Researcher: The target is an NAD(P)H-dependent oxidoreductase from Actinomadura, and the site poses a mixed chemical problem. Tryptophans, leucines and small alanine and glycine surfaces invite apolar contact, but arginines and acids sit among them, so a binder has to cover grease without stranding charge. The sequence shown may be one domain of the protein.

Target sequence: MEDRWSALAQSAARREGPKVRIAIIITGAADHADRAVAEWLAGRVHARGDAEVDLLDLGAACLPDRPAAHLPTPPAVRDLTPWLGAANGFLLVLPGTPPDQVRRAVSWCGDCWRAKPVGLIWYGVVPDAEGEVCALEVRSLLDSVGAVTIGEAVRFADSDRSGQADLMLAELVSRAREVPDTPCTAETPLE

The binder is a nanobody, numbered sequentially along its chain rather than by an antibody scheme.

Starting nanobody: QVQLQESGGGLVQAGGSLRLSCAAAGRTEYITRMGWFRQAPGKEREFVGTMYWLTGSTYYADSVKGRFIISRDNAKNTVYLQMNSLKPEDTAVYYCAAKTIFVGKGDDLDYWGQGTQVTVSS

Backbone model:
């Protein structure tokens, strides 16, 4: 095992067991509201002691739209793919509308999501109907590549968000433990 | 890239106190948490404690809870480890570490300092 922070931080405090890797994904809000939610989630995962966390900013990743014929994998896709592939499960931090960055990550890296559990958290002040439409659209996108969205989306603004998040994390980690560590590669356009 | 510089190590008697500092430089805007690890002679490196940067939440290994306190100086990108009630078993090289958020580079997300020796005499 290399000297990776997450592996070292978790092994000292908890009973040994398979380490689950969770990727928390944000889309790059200018005011860092999504990053604050992501750090809050990471802290709750850390308190469990049975999973590792990486934070990924898809807004900063700057993924291009996937063209019909693109021979070399773009550097942005190549750089992102190992982190998506290493994750056994995901938490998506959503701003209340489906972000293009998520669509692009699914389009380029669909195999990285297949059979993996995904929890959805949204933040910001949006009407319930808009949040529900966003959650349905994101679920449909993830279903199209074989991901497994778990439970109902957690609303960060709700007063009971901590209890909701803890229930989601328990299911997420449990399902993620059953996912094999299968490497994925960026798909090359073939036709 | 993030560079980490530890300071404050030394020799101290059991029951004493010592404060370590770690200054971060470089692309510090991507740091999501900073923390401390230690390695005693002949042992594997072990977690001591961490602080999440935006939320300020802290977490500690059981062996140091109640004795060690992590704090920070927001203006200086610096994290501190206040070590109280030191025991001979706290003798180790102490490493500062930082974890960053992925932002589209191919680099690792983990950064380590060079280490500073802490020796607790009985």
């Amino acid at each position: 095992m290399e000297d990776r922070w997450s592996a070292l931080a978790q092994s000292a405090a908890r009973r040994e067991g398979p380490k689950v890797r969770i990727a928390i994904i944000i889309t790059g809000a200018a005011d860092h509201a999504d990053r604050a939610v992501a750090e809050w989630l990471a802290g709750r995962v850390h308190a469990r002691g049975d999973a590792e966390v990486d934070l990924l900013d898809l807004g900063a990743a700057c993924l291009p739209d996937r063209p019909a014929a693109h021979l070399p994998t773009p550097p942005a896709v190549r750089d992102l793919t190992p982190w998506l592939g290493a994750a056994n499960g995901f938490l998506l931090v959503l701003p209340g509308t489906p972000p293009d960055q998520v669509r692009r990550a699914v389009s380029w890296c669909g195999d990285c999501w297949r059979a993996k559990p995904v929890g959805l958290i949204w933040y910001g002040v949006v009407p319930d109907a808009e949040g529900e439409v966003c959650a349905l659209e994101v679920r449909s996108l993830l279903d199209s590549v074989g991901a497994v969205t778990i439970g109902e989306a957690v609303r960060f603004a709700d007063s009971d968000r901590s209890g909701q998040a803890d229930l989601m994390l328990a299911e997420l980690v449990s399902r993620a433990r059953e996912v094999p560590d299968t490497p994925c590669t960026a798909e090359t356009p073939l036709e | 890239q993030v560079q980490l510089q530890e300071s404050g190590g030394g020799l101290v008697q059991a029951g004493g106190s010592l404060r370590l500092s770690c200054a971060a430089a470089g692309r510090t805007e991507y740091i999501t948490r900073m923390g401390w690890f230690r390695q005693a002679p002949g042992k594997e490196r072990e977690f001591v404690g961490t602080m999440y940067w935006l939320t300020g939440s802290t977490y500690y290994a059981d062996s140091v809870k109640g004795r060690f306190i992590i704090s920070r100086d927001n203006a200086k990108n610096t994290v501190y480890l206040q070590m109280n009630s030191l025991k001979p078993e706290d003798t180790a090289v102490y490493y500062c570490a930082a974890k960053t958020i992925f932002v589209g580079k191919g680099d690792d997300l983990d950064y380590w300092g060079q280490g500073t020796q802490v020796t607790v005499s009985s």

What holds the starting complex together?

Modeller: Everything here, poses and rankings alike, comes out of structure prediction; nothing has been measured. In the starting model, CDR1 and CDR2 lie along target helices that include R35, E39 and H46. CDR3 reaches the strand residues L55 to D57 and the helical residues A60, L80 and W83. Framework residues F37, F47 and W112 add contacts near the target's N-terminal helix, around W5.

Researcher: Start in CDR1. R33 lies against the target's W5. What does R33Q do?

Modeller: R33Q is predicted to bind about as well as the starting design, which stays the current lead. Q33 still touches the target's W5, while the nearby binder residue T50 loses its own contact with W5. A plausible reading is that contact with the indole doesn't depend on arginine's charge.

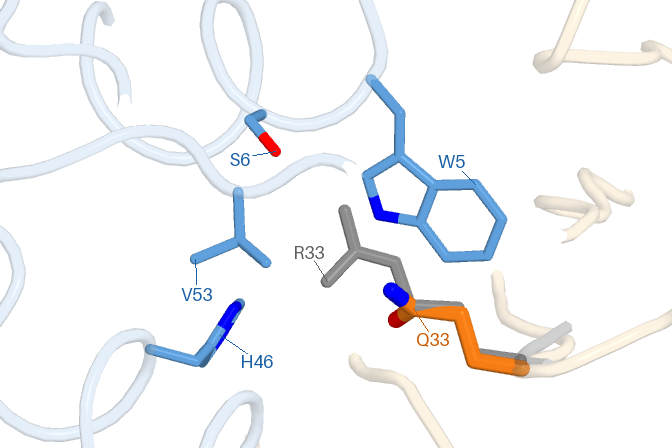
Close-up of R33Q near the target's W5 and H46, with the old side chain gray, the new one orange and target residues blue. These views use one predicted model apiece and draw its polar contacts as dashes; the text counts only contacts that most of the models share.

Researcher: Next door, T32 is a small polar residue touching the target's L55. What about T32K?

Modeller: The T32K mutant is predicted to bind far worse, so T32 stays. Threonine rests on L55 in the lead; with lysine, the prediction gives no reliable placement at the site, so there are no new contacts to interpret. The likely problem is a full positive charge where a small, neutral side chain had met an apolar one.

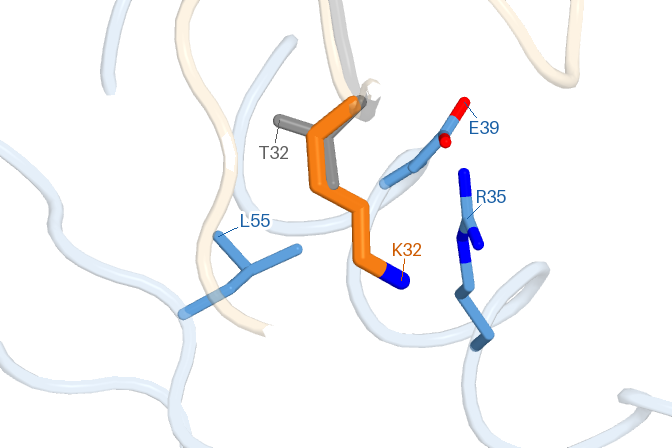
Close-up of T32K laid onto the earlier design's pose, with the target's R35, E39 and L55.

Researcher: In CDR2, the ring of Y52 covers the target's A42, G43 and H46. How does Y52Q fare?

Modeller: The modelled interface deteriorates sharply, and Y52 is retained. Q52 makes a hydrogen bond to the target's H46 but loses the broad contact with A42 and G43. Other contacts shift too: the backbone hydrogen bond from W53 to E39 disappears, while R33 gains a salt bridge with the target's E52. I infer that one polar bond doesn't repay the lost aromatic surface.

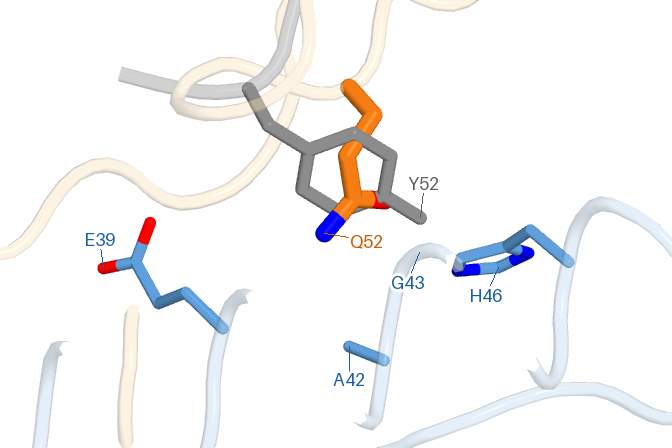
Close-up of Y52Q beside the target's E39, A42, G43 and H46.

Researcher: Now CDR3. F102 places its ring among the target's L56, D79, L80 and W83, and its backbone bonds to the backbones of L55 and D57. What does F102L do?

Modeller: F102L underperforms in silico, and the current lead is unchanged. Both backbone hydrogen bonds survive, as does side-chain contact with L56 and W83, but D79 and L80 are no longer covered. Leucine is apolar too, so the probable cost is the smaller surface it offers in place of the ring.

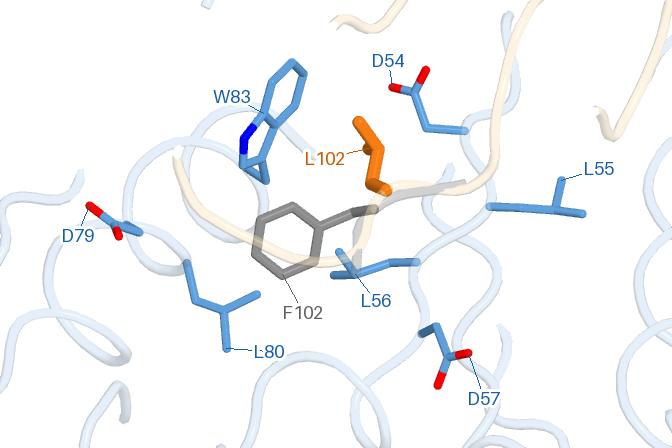
Close-up of F102L among the target's L56, D79, L80 and W83.

Researcher: Beside it, V103 sits against the target's A60. What about V103E?

Modeller: V103E is predicted to be severely damaging, and valine is kept. V103 makes a small apolar contact with A60; the glutamate version has no dependable modelled pose, so its contacts can't be read. The simplest inference is that a negative charge is a poor replacement for an apolar side chain facing alanine.

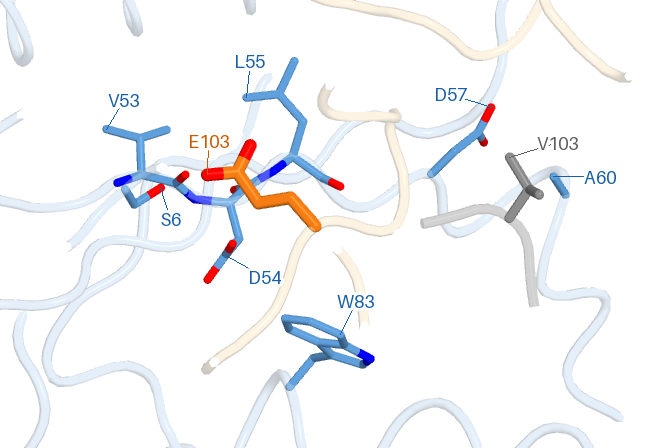
Close-up of V103E laid onto the earlier design's pose, with the target's A60 and neighbouring residues.

Researcher: Back to CDR2. T55 touches the target's E39 and also bonds to it through its backbone. What happens with T55V?

Modeller: T55V outperforms the starting design in silico and becomes the current lead. V55 keeps the backbone hydrogen bond and the contact with E39, and adds contact with A36 on the same target helix. The neighbouring L54 gives up its contact with E39. Valine is close to threonine in size but lacks the hydroxyl, which probably suits the alanine better.

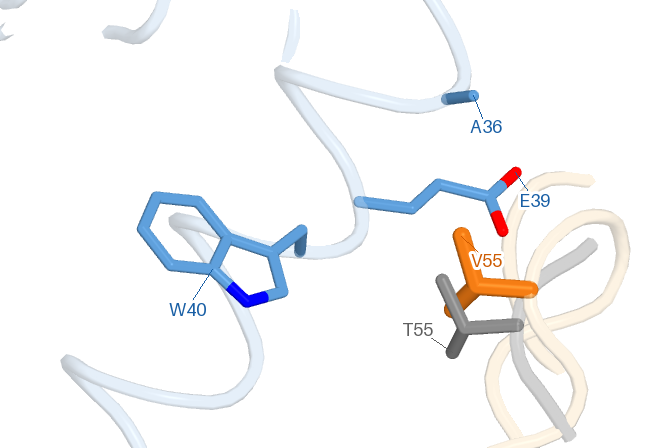
Close-up of T55V against the target's A36, E39 and W40.

Researcher: With V55 in place, return to position 102. What does F102T do?

Modeller: Predicted binding is weaker, so F102 stays in the lead. T102 keeps the backbone pairing with L55 and D57 and still meets L56 and W83, but contact with D79 and L80 goes, the same pair that leucine lost. A small side chain again seems to leave part of this surface uncovered.

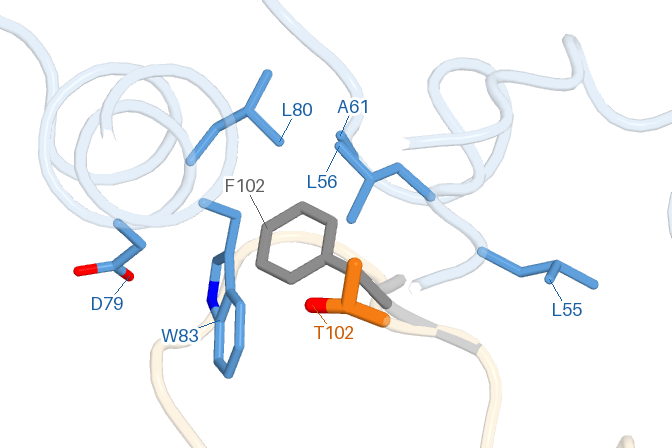
Close-up of F102T with the target's L56, D79, L80 and W83.

Researcher: Position 55 now carries valine against A36 and E39. What about V55F?

Modeller: The V55F mutant is predicted to bind worse, and V55 is kept. F55 holds on to A36 and picks up the target's W40, but loses contact with E39 and its own backbone hydrogen bond there. W53 loses its backbone bond to E39 as well. Phenylalanine is apolar like valine, so its extra bulk is the likelier difficulty.

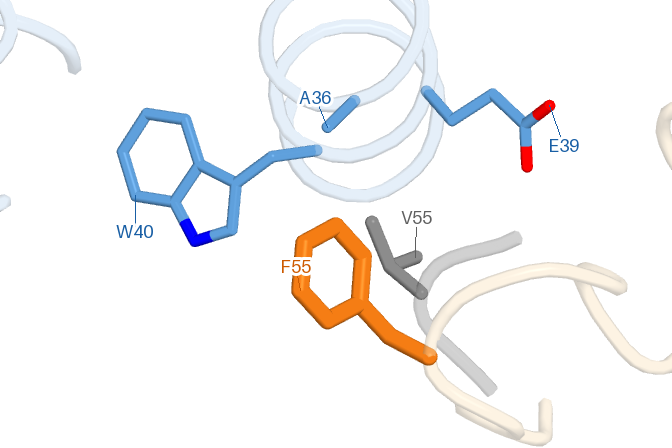
Close-up of V55F against the target's A36, E39 and W40.

Researcher: K105, in CDR3, has no steady contact with the target. What does K105Y change?

Modeller: Very little: K105Y is predicted to be tolerated, with no real gain, and the lead keeps K105. Y105 only grazes the target's D79. Elsewhere, R45 forms a salt bridge with D3, but the ranking doesn't move. An edge position with such slight contact probably has little influence on the predicted interface.

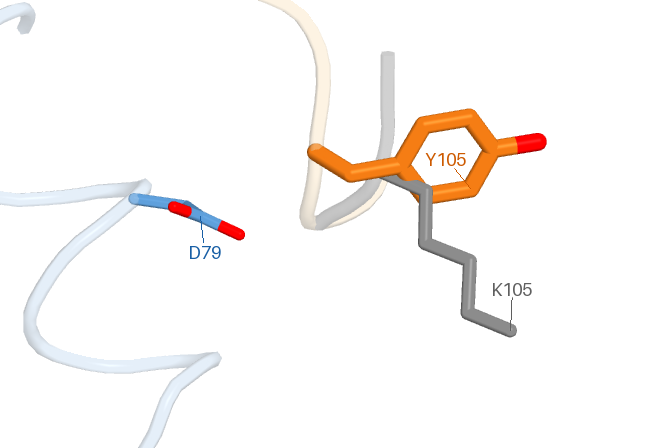
Close-up of K105Y near the target's D79.

Researcher: Position 102 once more, still phenylalanine in the lead. What about F102W?

Modeller: The modelled interface improves, and F102W joins V55 in the current lead. W102 keeps the backbone pairing and every side-chain contact the phenylalanine had, and adds the target's A61. G106 also gains a backbone hydrogen bond to W83, while R45 loses contact with L8. The larger aromatic surface is a reasonable explanation, though those shifts elsewhere may contribute.

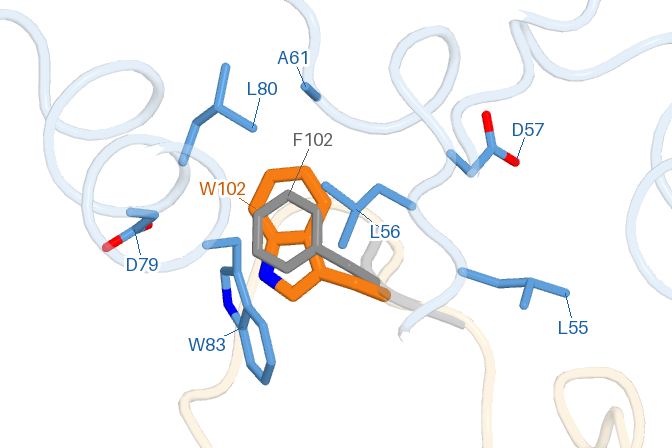
Close-up of F102W with the target's A61, D79, L80 and W83.

Researcher: Y59, in CDR2, touches G43, H46 and A47, and its side chain bonds to the backbone of G43. How does Y59L rank?

Modeller: Y59L is predicted to bind about as well as the current lead, so Y59 is retained. L59 still covers H46 and A47 but loses G43 and the hydrogen bond. Meanwhile Y52 gains hydrogen bonds to H46 and to the backbone of A42, and R33 gains one to H46. Those additions may offset the loss, but the contacts can't prove it.

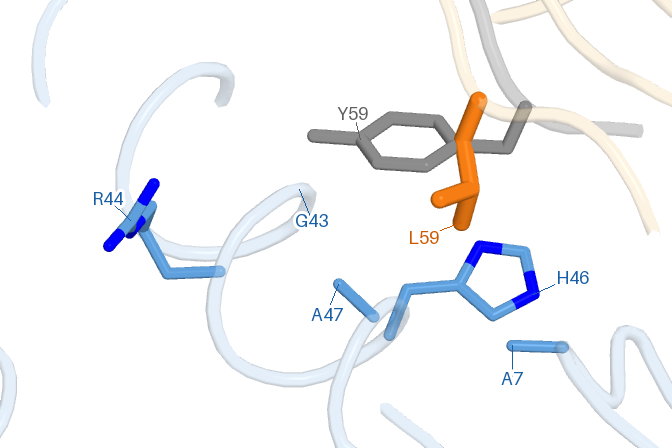
Close-up of Y59L near the target's G43, H46 and A47.

Researcher: Try R33Q again, this time in a lead that carries V55 and W102. What is the result?

Modeller: In this background R33Q is predicted to be advantageous, and the current lead now carries Q33, V55 and W102. As before, Q33 keeps the contact with the target's W5 and T50 loses its own. What differs is that the side chain of Y52 now bonds to the backbone of A42. That may help, but the contacts don't settle why the same substitution was neutral earlier.

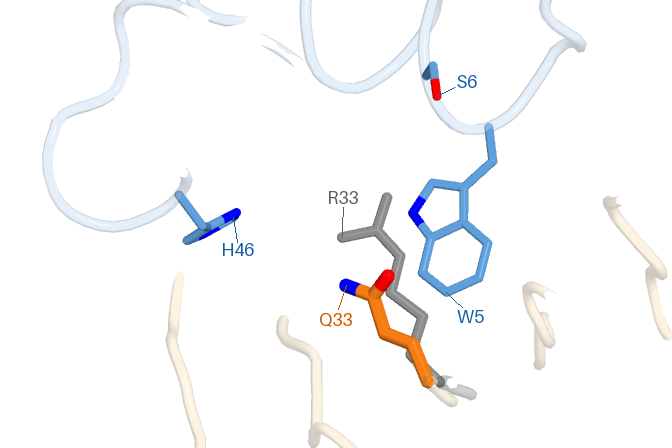
Close-up of R33Q in the later lead, with the target's W5, S6 and H46.

Researcher: Y59F removes only the hydroxyl from that CDR2 tyrosine. What does the prediction say?

Modeller: It is a draw, and the lead keeps Y59. F59 loses the hydrogen bond to the backbone of G43 but still covers G43 and H46, and also touches A47. Together with the leucine result, this suggests that the tyrosine's hydrogen bond is dispensable in the model as long as a sizeable apolar side chain remains.

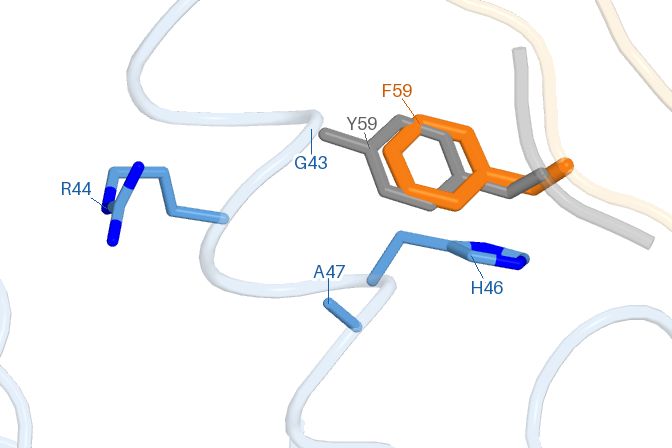
Close-up of Y59F beside the target's G43, H46 and A47.

Researcher: D107, in CDR3, lies at the margin of the target's W83. What about D107E?

Modeller: Predicted binding is essentially unchanged with D107E, and aspartate stays. Both side chains only skim W83. The substitution preserves the negative charge and adds a little length, so a flat result is unsurprising.

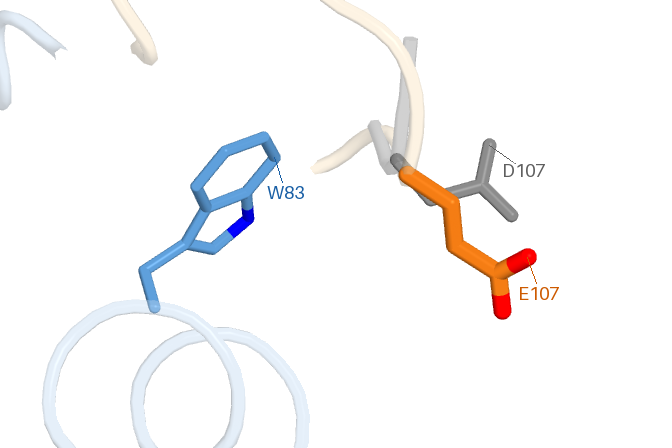
Close-up of D107E near the target's W83.

Researcher: In the current lead, T32 touches both E39 and L55. What does T32H do?

Modeller: T32H performs on a par with the lead in silico, so T32 remains. H32 keeps contact with E39 and L55, although I101 loses I26 and L56. Histidine is larger than threonine but usually carries little charge at neutral pH, so lysine's full charge, rather than size alone, is the better suspect for the earlier failure here.

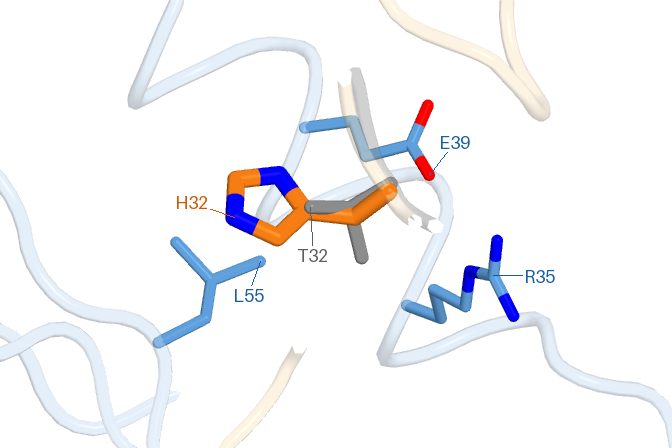
Close-up of T32H with the target's R35, E39 and L55.

Researcher: I101 reaches I26, L55, L56 and D57 from CDR3. Does I101V matter?

Modeller: I101V is predicted to be tolerated but no better, and isoleucine is kept. V101 retains L55, L56 and D57 and loses only I26. W112 gains contact and a hydrogen bond with the target's E2. Valine is still branched and apolar, which probably preserves most of what this position does.

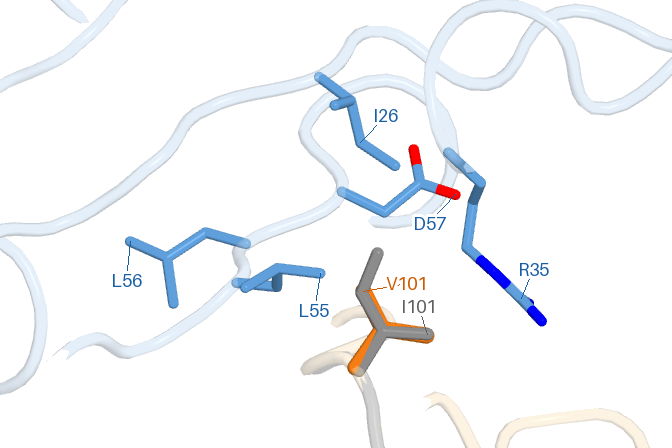
Close-up of I101V with the target's I26, L55, L56 and D57.

Researcher: Y59S cuts that CDR2 side chain down to a small polar one. How does it compare?

Modeller: Y59S underperforms in silico, and Y59 stays. S59 makes a hydrogen bond to the target's H46, but the tyrosine's contact with G43 and H46 and its bond to G43's backbone are gone. Since leucine and phenylalanine hold level without that backbone bond, lost apolar surface is the more likely cause.

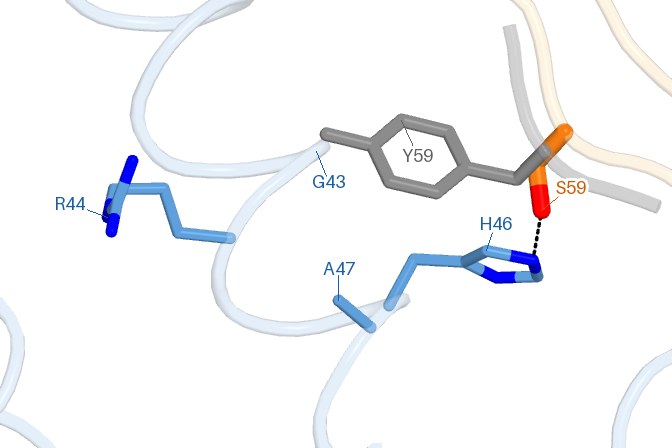
Close-up of Y59S near the target's G43 and H46.

Researcher: M34, in CDR1, only brushes the target's W5. What about M34I?

Modeller: M34I ranks level with the current lead, which keeps methionine. I34 touches W5 just as lightly. The model also drops the salt bridge between K99 and the target's D54, without a visible penalty. Swapping one apolar side chain for another at such a marginal contact would be expected to change little.

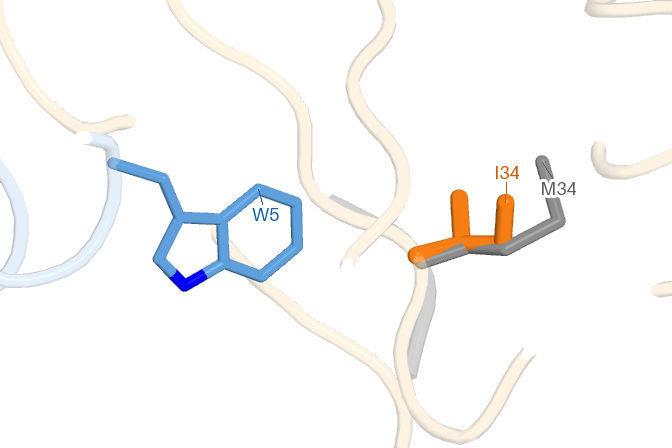
Close-up of M34I near the target's W5.

Researcher: So which design finishes as the overall best?

Modeller: The one combining R33Q, T55V and F102W. It is predicted to bind far better than the starting design, and its modelled interface is confident.

Final nanobody: QVQLQESGGGLVQAGGSLRLSCAAAGRTEYITQMGWFRQAPGKEREFVGTMYWLVGSTYYADSVKGRFIISRDNAKNTVYLQMNSLKPEDTAVYYCAAKTIWVGKGDDLDYWGQGTQVTVSS

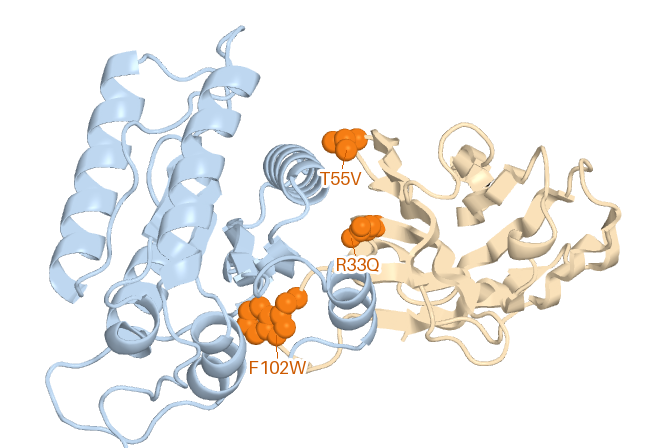
The whole final complex, with the target pale blue, the binder pale orange, and the side chains at 33, 55 and 102 as orange spheres.

Researcher: What does this target want from a binder?

Modeller: The predictions favor a large aromatic side chain at 102, set among L56, A61, D79, L80 and W83: tryptophan ranks above phenylalanine, and leucine and threonine fall below it. At 55, they favor a compact, branched apolar residue against A36 and E39; valine beats threonine, while phenylalanine appears too bulky. Y52 is worth keeping for its cover over A42 and G43, since glutamine does much worse. Position 59 accepts tyrosine, phenylalanine or leucine, but not serine without a cost, so apolar bulk seems to matter more there than a hydrogen bond.

Position 101 accepts isoleucine or valine against the strand residues. At 103, keep a small apolar side chain by A60 and avoid glutamate. At 32, threonine and histidine are both acceptable, while lysine is to be avoided. Glutamine at 33 keeps contact with W5, but its benefit depends on background: it is neutral in the starting design and helpful once V55 and W102 are present. Positions 34, 105 and 107 look permissive for the changes tried.

Other modelled contacts, such as D110 with the backbone of W5, belong to the picture but were never tested by substitution. The broad lesson is to match apolar surface to each patch, and not to expect a new hydrogen bond to make up for losing it.